Fitting a minibinder to a MerR regulator

A surface that mixes greasy side chains with charged ones poses a double problem: a binder must cover the nonpolar parts without stranding nearby charges away from water. Here that surface belongs to a DNA-binding transcriptional MerR regulator from Pseudomonadota, and the binder is a helical protein of 91 residues. All structures and outcomes below are computed predictions of binding, and none comes from an assay.

Target sequence: MNDFFTISELAQEFDITTRSIRFYEEKGLITPRREGTKRWFSSADRVRLKLILRGKRLGMTLEESAEIINLYNPEDGNRRQRAQLIQQLENRRQQLLAQREDIDLSLRELDQLQQHVEQQQEEE

Starting binder: SPPTPADIARDQRISKELRKLLDRLYRVIEAGGDPEKLKEIEEKMLVLLEEAKPNPELVEVVEEALEALKNKDKKLVKAVYFEALMFVPPQ

A model of the two together, with the target as the first chain:
């Protein structure tokens, strides 16, 4: 019930390096209990690591995920937390739309170059 | 097979109900951890756990909430709340 995890166990579970876990510790995102050179991670640390990795897949920075967790406040119905999450998702949406526009432009340039080269082949 | 609209609705309802229970749990822990209120919350979480069984990922989230209750762990409550908030039912 008071499960504690080693750094190797977490690294294996989530298929990441122990270096990544140490980096998250250095940034203050997870705070294991230290006994000499050993680090012991709690269940809360494990869930925070899971959230960091999920946030990363959605394009959130490590700091953005931590900030949103720390906005938890049931007294206001978690309105600030939800608003911050919505803002971060909208920021990511705008980034993706810009990337799509760049891809579309690049595809048009490739089409034009291919057409030009194919016309050169007709002269051969 | 892909999830049905009923599967998606079930998972969305469970996530929403779990977040409400986590808010209650947080307040109960802050107020000193009244055993009768904790037992009531636990019973409701166990119902959600049974309903979540078709989705192992959601089962894990409810189990984490039950662990937070058992240990009266406010840090775990906050983390699991956000996990439930970000939960996306399978497509």

At the start, binder helix 1 meets target Tyr72, Pro74 and Asn78, while helix 3 offers glutamates to target Arg46 and Lys50. Helix 4 lies against a nonpolar stretch that includes target Val47, Leu51, Ile68 and Ile69. Each design makes replacements in the binder and is compared with the parent sequence, meaning the best one so far.

Q: Binder Arg27, in helix 1, hydrogen-bonds to the backbone of target Pro74. What does p.Arg27Lys do?

A: The modelled interface holds steady, and the parent sequence stays. Lysine rests against target Pro74 without the hydrogen bond, which suggests that this bond contributes little.

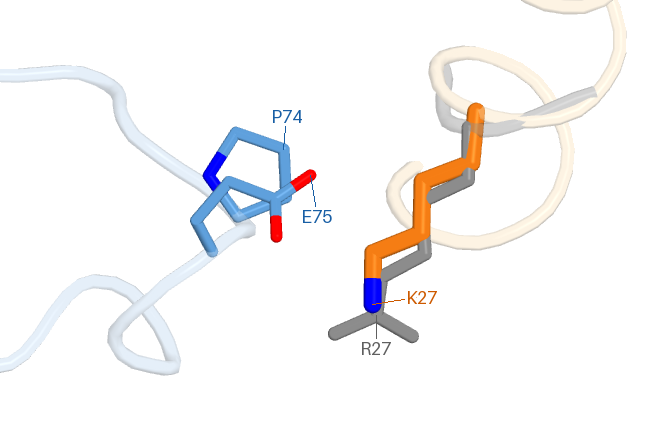
The p.Arg27Lys replacement near target Pro74 and Glu75, with the old side chain gray, the new one orange and target residues blue. The close-ups each come from a single predicted structure, whose polar contacts are dashed; some don't hold up in repeat predictions, and the text doesn't count them.

Q: Binder Asp73 sits in a loop and grazes target Ala44. What follows from p.Asp73Glu?

A: The modelled interface is essentially unchanged, so the replacement is dropped. The longer acid still only brushes target Ala44, apparently finding no new partner.

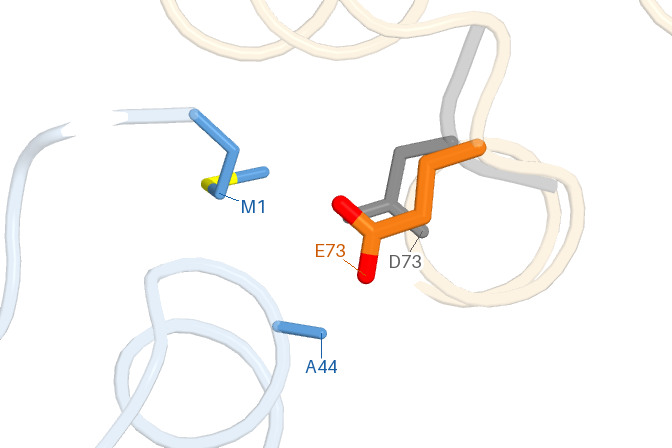
The p.Asp73Glu replacement with target Met1 and Ala44.

Q: Binder Asp23, in helix 1, hydrogen-bonds to target Tyr72 and Asn78 and lies against Pro74. Binder Asn71, in helix 3, has no consistent contact. How does a design with p.Asp23Trp and p.Asn71Leu fare?

A: The modelled interface deteriorates sharply, and neither replacement is kept. The binder can no longer be placed with confidence. Tryptophan may be too bulky beside the target loop, although the leucine could share responsibility.

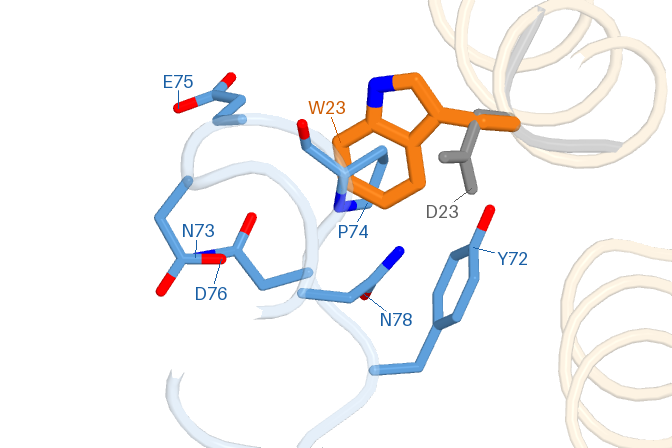
The p.Asp23Trp replacement, overlaid on the parent's pose, near target Tyr72, Pro74 and Asn78.

Q: What happens when binder Asp23, with those same contacts, undergoes p.Asp23Pro alone?

A: The modelled interface stays about level, and aspartate is retained. Proline only skims target Tyr72, Pro74 and Asn78. Binder Tyr81 loses its hydrogen bond to target Asn78, while binder Asn71 gains one to target Asn2. The aspartate's bonds seem dispensable when its substitute is compact.

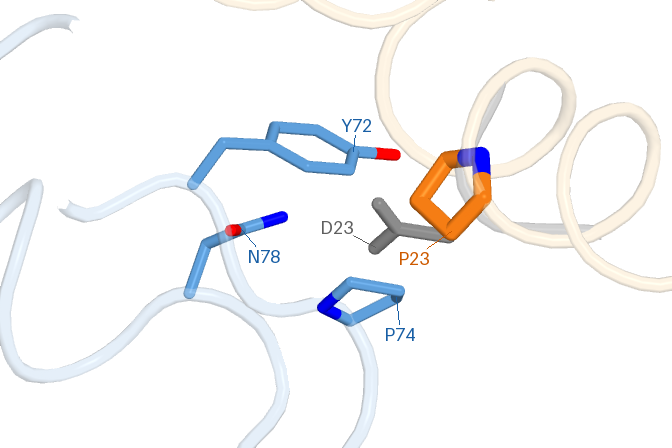
The p.Asp23Pro replacement with target Tyr72, Pro74 and Asn78.

Q: Binder Glu64, in helix 3, forms salt bridges with target Arg46 and Lys50 and touches Val47. What comes of combining p.Glu64Leu with p.Asp23Trp, at the position facing the target's Tyr72 loop?

A: The modelled interface deteriorates severely, and the parent sequence stands. No reliable pose emerges. Both designs containing Trp23 fare this way, which points toward crowding, but leucine also removes a partner for the target's positive charges. Neither replacement is tested alone.

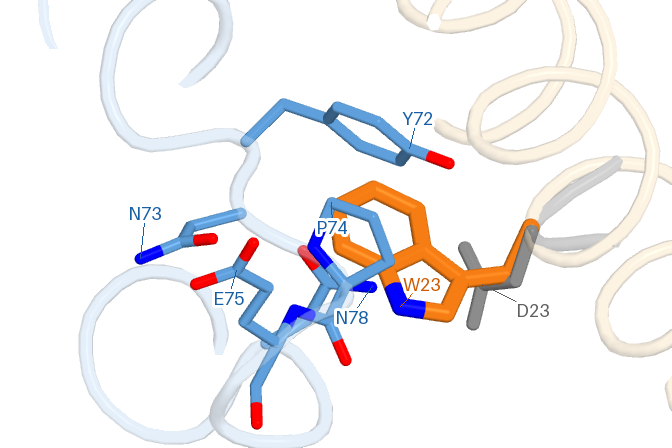
The p.Asp23Trp replacement, overlaid on the parent's pose, beside target Tyr72, Asn73, Pro74 and Asn78.

Q: Binder Phe82, in helix 4, nestles against target Leu51, Ile68, Ile69 and Leu85. What is the effect of p.Phe82Trp together with p.Glu64Asp, which shortens the acid bridging target Arg46 and Lys50?

A: The modelled interface deteriorates, and both are discarded. Asp64 keeps target Lys50 and Val47 but loses Arg46. Trp82 exchanges target Leu85 for Met60 and Ser65. Elsewhere, binder Glu67 settles against target Ser43, and binder Arg27 loses its backbone hydrogen bond. The shorter acid, the larger ring or both may be responsible.

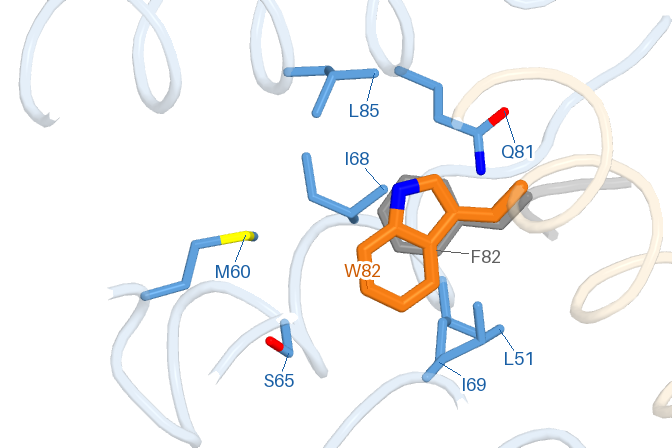
The p.Phe82Trp replacement among target Leu51, Met60, Ser65, Ile68, Ile69 and Leu85.

Q: Binder Glu67, in helix 3, hydrogen-bonds to target Ser43. How does p.Glu67His compare?

A: The modelled interface improves greatly, and this design becomes the parent sequence. Histidine keeps a hydrogen bond to target Ser43, adds one to Asp3 and lies against Met1. Its ring can both donate and accept hydrogen bonds, so it probably suits the target's N-terminus better than a glutamate, which would repel target Asp3.

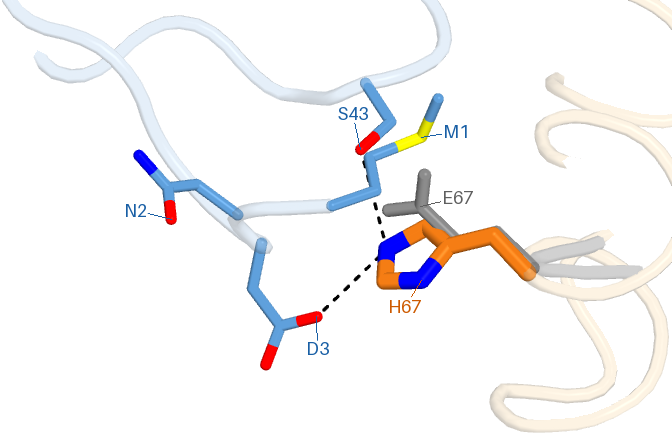
The p.Glu67His replacement with target Met1, Asn2, Asp3 and Ser43.

Q: Binder Glu57, in helix 3, has no lasting target contact, and binder Arg27 bonds to the backbone of target Pro74. What do p.Arg27Lys and p.Glu57Arg do together?

A: There is no appreciable change in the modelled interface, and neither is adopted. Lys27 leans on target Pro74. Arg57 finds no steady partner, which probably explains why reversing this charge matters so little.

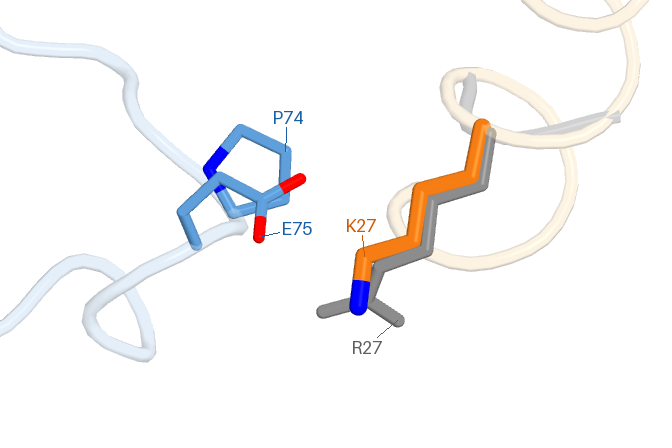
The p.Arg27Lys replacement beside target Pro74 and Glu75.

Q: With His67 in place, what does p.Arg27Lys alone do to the binder position that hydrogen-bonds to target Pro74?

A: The modelled interface is much the same, so arginine remains. Lysine again trades the bond for simple contact with target Pro74. With the previous design, this suggests that p.Glu57Arg is also roughly neutral.

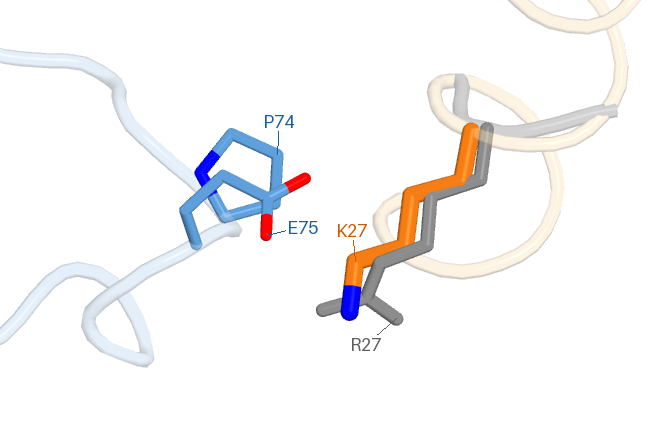
Target Pro74 and Glu75 next to the p.Arg27Lys replacement.

Q: In the parent sequence, Asn71 lightly touches target Asp3, and Val80, in helix 4, lightly touches target Val47. What results from p.Asn71Glu with p.Val80Thr?

A: The modelled interface deteriorates badly, and both are set aside. The prediction yields no trustworthy placement. Glutamate may repel target Asp3, and threonine may disturb nonpolar packing around helix 4, but their effects cannot be separated.

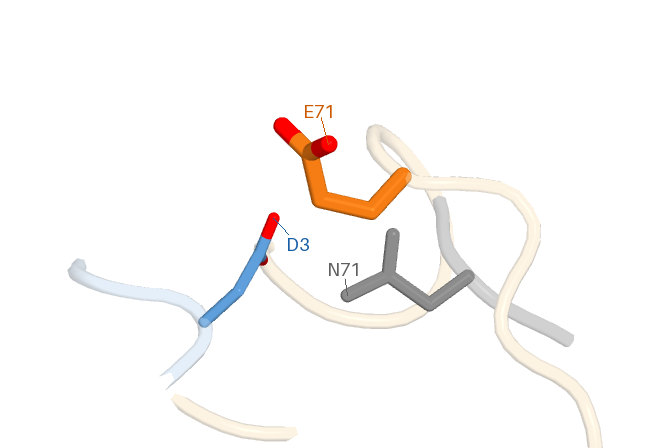
The p.Asn71Glu replacement, overlaid on the parent's pose, near target Asp3.

Q: Binder Lys53, in helix 2, makes no regular target contact, while binder Phe82 sits among target Leu51, Ile68, Ile69 and Leu85. How does p.Lys53Glu with p.Phe82Ser fare?

A: A large deterioration of the modelled interface leaves the parent sequence in place. The binder's position becomes uncertain. Serine removes a nonpolar ring and glutamate reverses a charge, and this design alone cannot assign the loss to either.

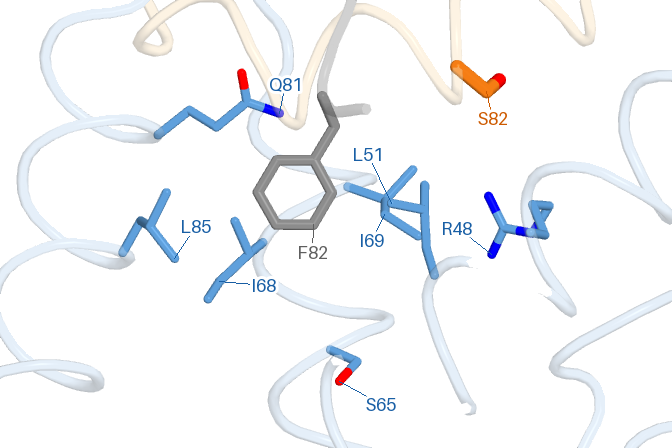
The p.Phe82Ser replacement, overlaid on the parent's pose, among target Leu51, Ile68, Ile69 and Leu85.

Q: Binder Pro54 lies in a loop without steady target contact. What if p.Pro54Gly accompanies p.Phe82Ser at that same nonpolar patch?

A: The modelled interface comes out about even, and the pair is not carried forward. Gly54 stays clear of the target, while Ser82 touches target Ile69 and hydrogen-bonds to Gln81. Binder Met86 leaves target Arg54 for Leu51 and Met60, perhaps filling in for the ring. Losing Phe82 can therefore be tolerated, so the previous result may involve p.Lys53Glu, though the contacts do not show how.

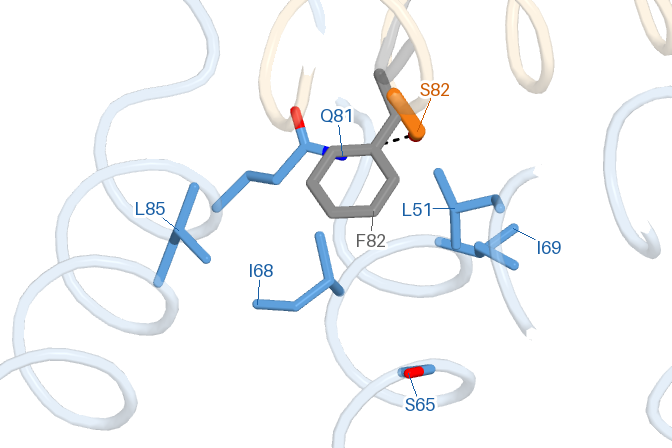
The p.Phe82Ser replacement with target Leu51, Ile69, Gln81 and Leu85.

Q: Binder Lys75, in helix 4, just reaches target Ala44, and binder Glu57 has no steady contact. What is the outcome of p.Glu57Arg with p.Lys75Glu?

A: The modelled interface improves, and both replacements enter the parent sequence. Binder Glu75 forms a salt bridge with target Arg48, while Arg57 still has no partner. Because p.Glu57Arg looks neutral in an earlier design, the likelier source of the gain is placing a negative charge, instead of a positive one, near target Arg48.

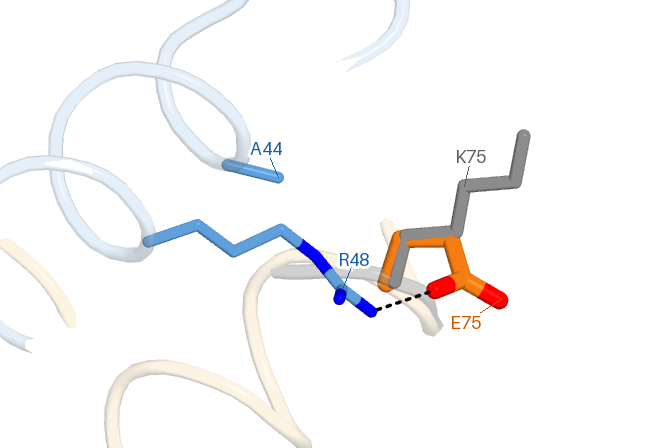
The p.Lys75Glu replacement with target Ala44 and Arg48.

Q: Binder Leu22, in helix 1, makes glancing contact with target Tyr72. What does p.Leu22Phe bring?

A: The modelled interface deteriorates, so leucine stays. Phenylalanine likewise only grazes target Tyr72, and binder Val80 now rests on target Val47. These contacts do not explain the loss, though the ring might disturb the binder's own packing.

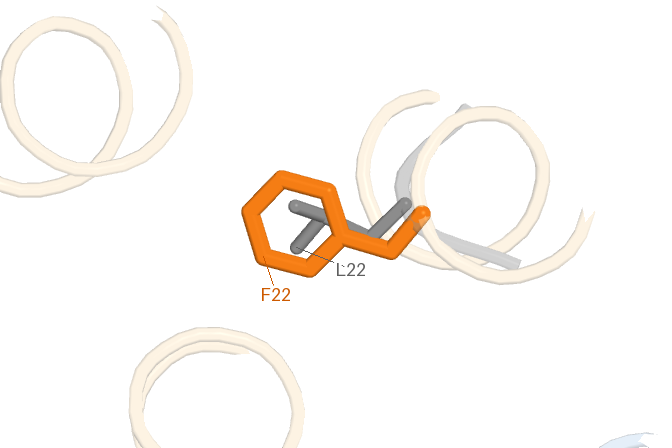
The p.Leu22Phe replacement, with no target residue near enough to be drawn.

Q: Binder His67 touches target Met1 and hydrogen-bonds to Asp3 and Ser43. Binder Glu83, in helix 4, forms a salt bridge with target Lys50 and contacts Val47 and Leu51. What follows from p.His67Trp with p.Glu83Met?

A: The modelled interface deteriorates steeply, and neither is retained. Trp67 keeps target Met1 and Ser43 but loses Asp3, and Met83 keeps only target Leu51. Binder Asn71 also loses a hydrogen bond to target Asp3. Binder Glu60 loses its salt bridge to target Arg46, along with its unfavorable closeness to Glu13. The lost polar pairings probably matter, but either replacement could dominate.

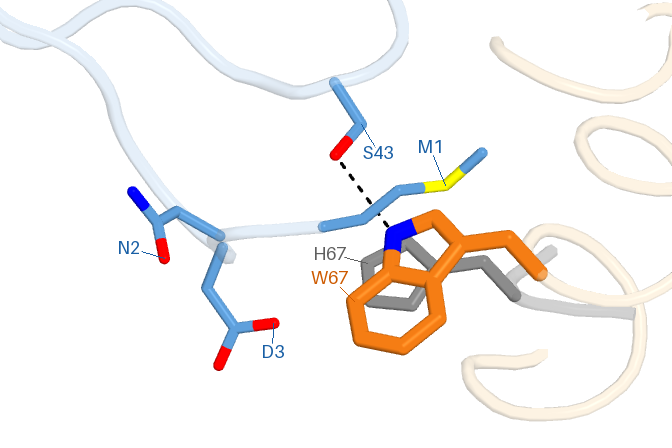
The p.His67Trp replacement with target Met1, Asn2, Asp3 and Ser43.

Q: In the current parent sequence, Arg27 scarcely reaches target Pro74. What does p.Arg27Lys do here?

A: The modelled interface neither gains nor loses noticeably, and the parent sequence is kept. Lysine lies against target Pro74, and either basic side chain appears to serve.

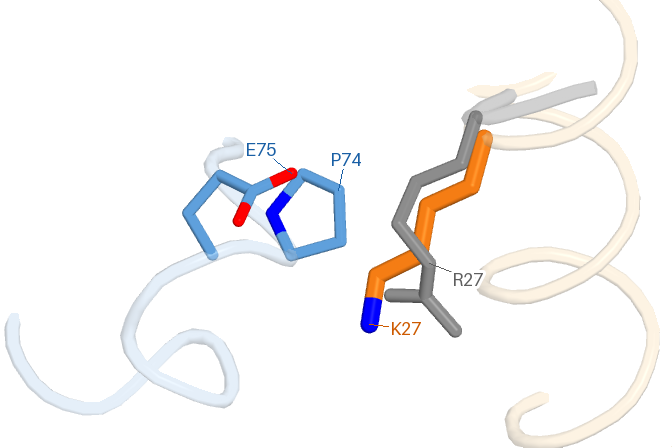
The p.Arg27Lys replacement shown with target Pro74 and Glu75.

The best design overall carries p.Glu57Arg, p.Glu67His and p.Lys75Glu. Its modelled interface is confidently predicted and greatly improved over the start.

Final binder: SPPTPADIARDQRISKELRKLLDRLYRVIEAGGDPEKLKEIEEKMLVLLEEAKPNPRLVEVVEEALHALKNKDKELVKAVYFEALMFVPPQ

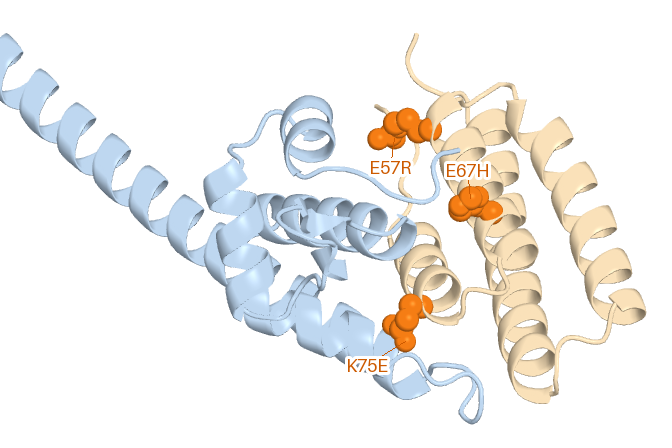
The whole final complex, with the target pale blue, the binder pale orange and the side chains that differ from the start as orange spheres.

For this target, the predictions favor matched polar groups around a nonpolar center. The clearest preference is histidine at binder position 67, reaching target Met1, Asp3 and Ser43. Glutamate appears to suit binder position 75, opposite target Arg48. The best design also keeps Glu64 for target Arg46 and Lys50, and Glu83 for target Lys50, although both are altered only alongside other replacements.

In the center, binder Leu76, Ala79 and Phe82 cover the target's nonpolar stretch, though serine at 82 is tolerated in one combination. Binder Tyr26 and Tyr81 lie against target Tyr72 and are never varied. Binder position 23 accepts compact side chains, and position 27 takes arginine or lysine.

The predictions disfavor phenylalanine at binder position 22. With less certainty, since the evidence comes from paired replacements, they also disfavor tryptophan at 23, 67 or 82, an acid at 71 beside target Asp3, and shortening or neutralizing the glutamates that face the target's basic residues.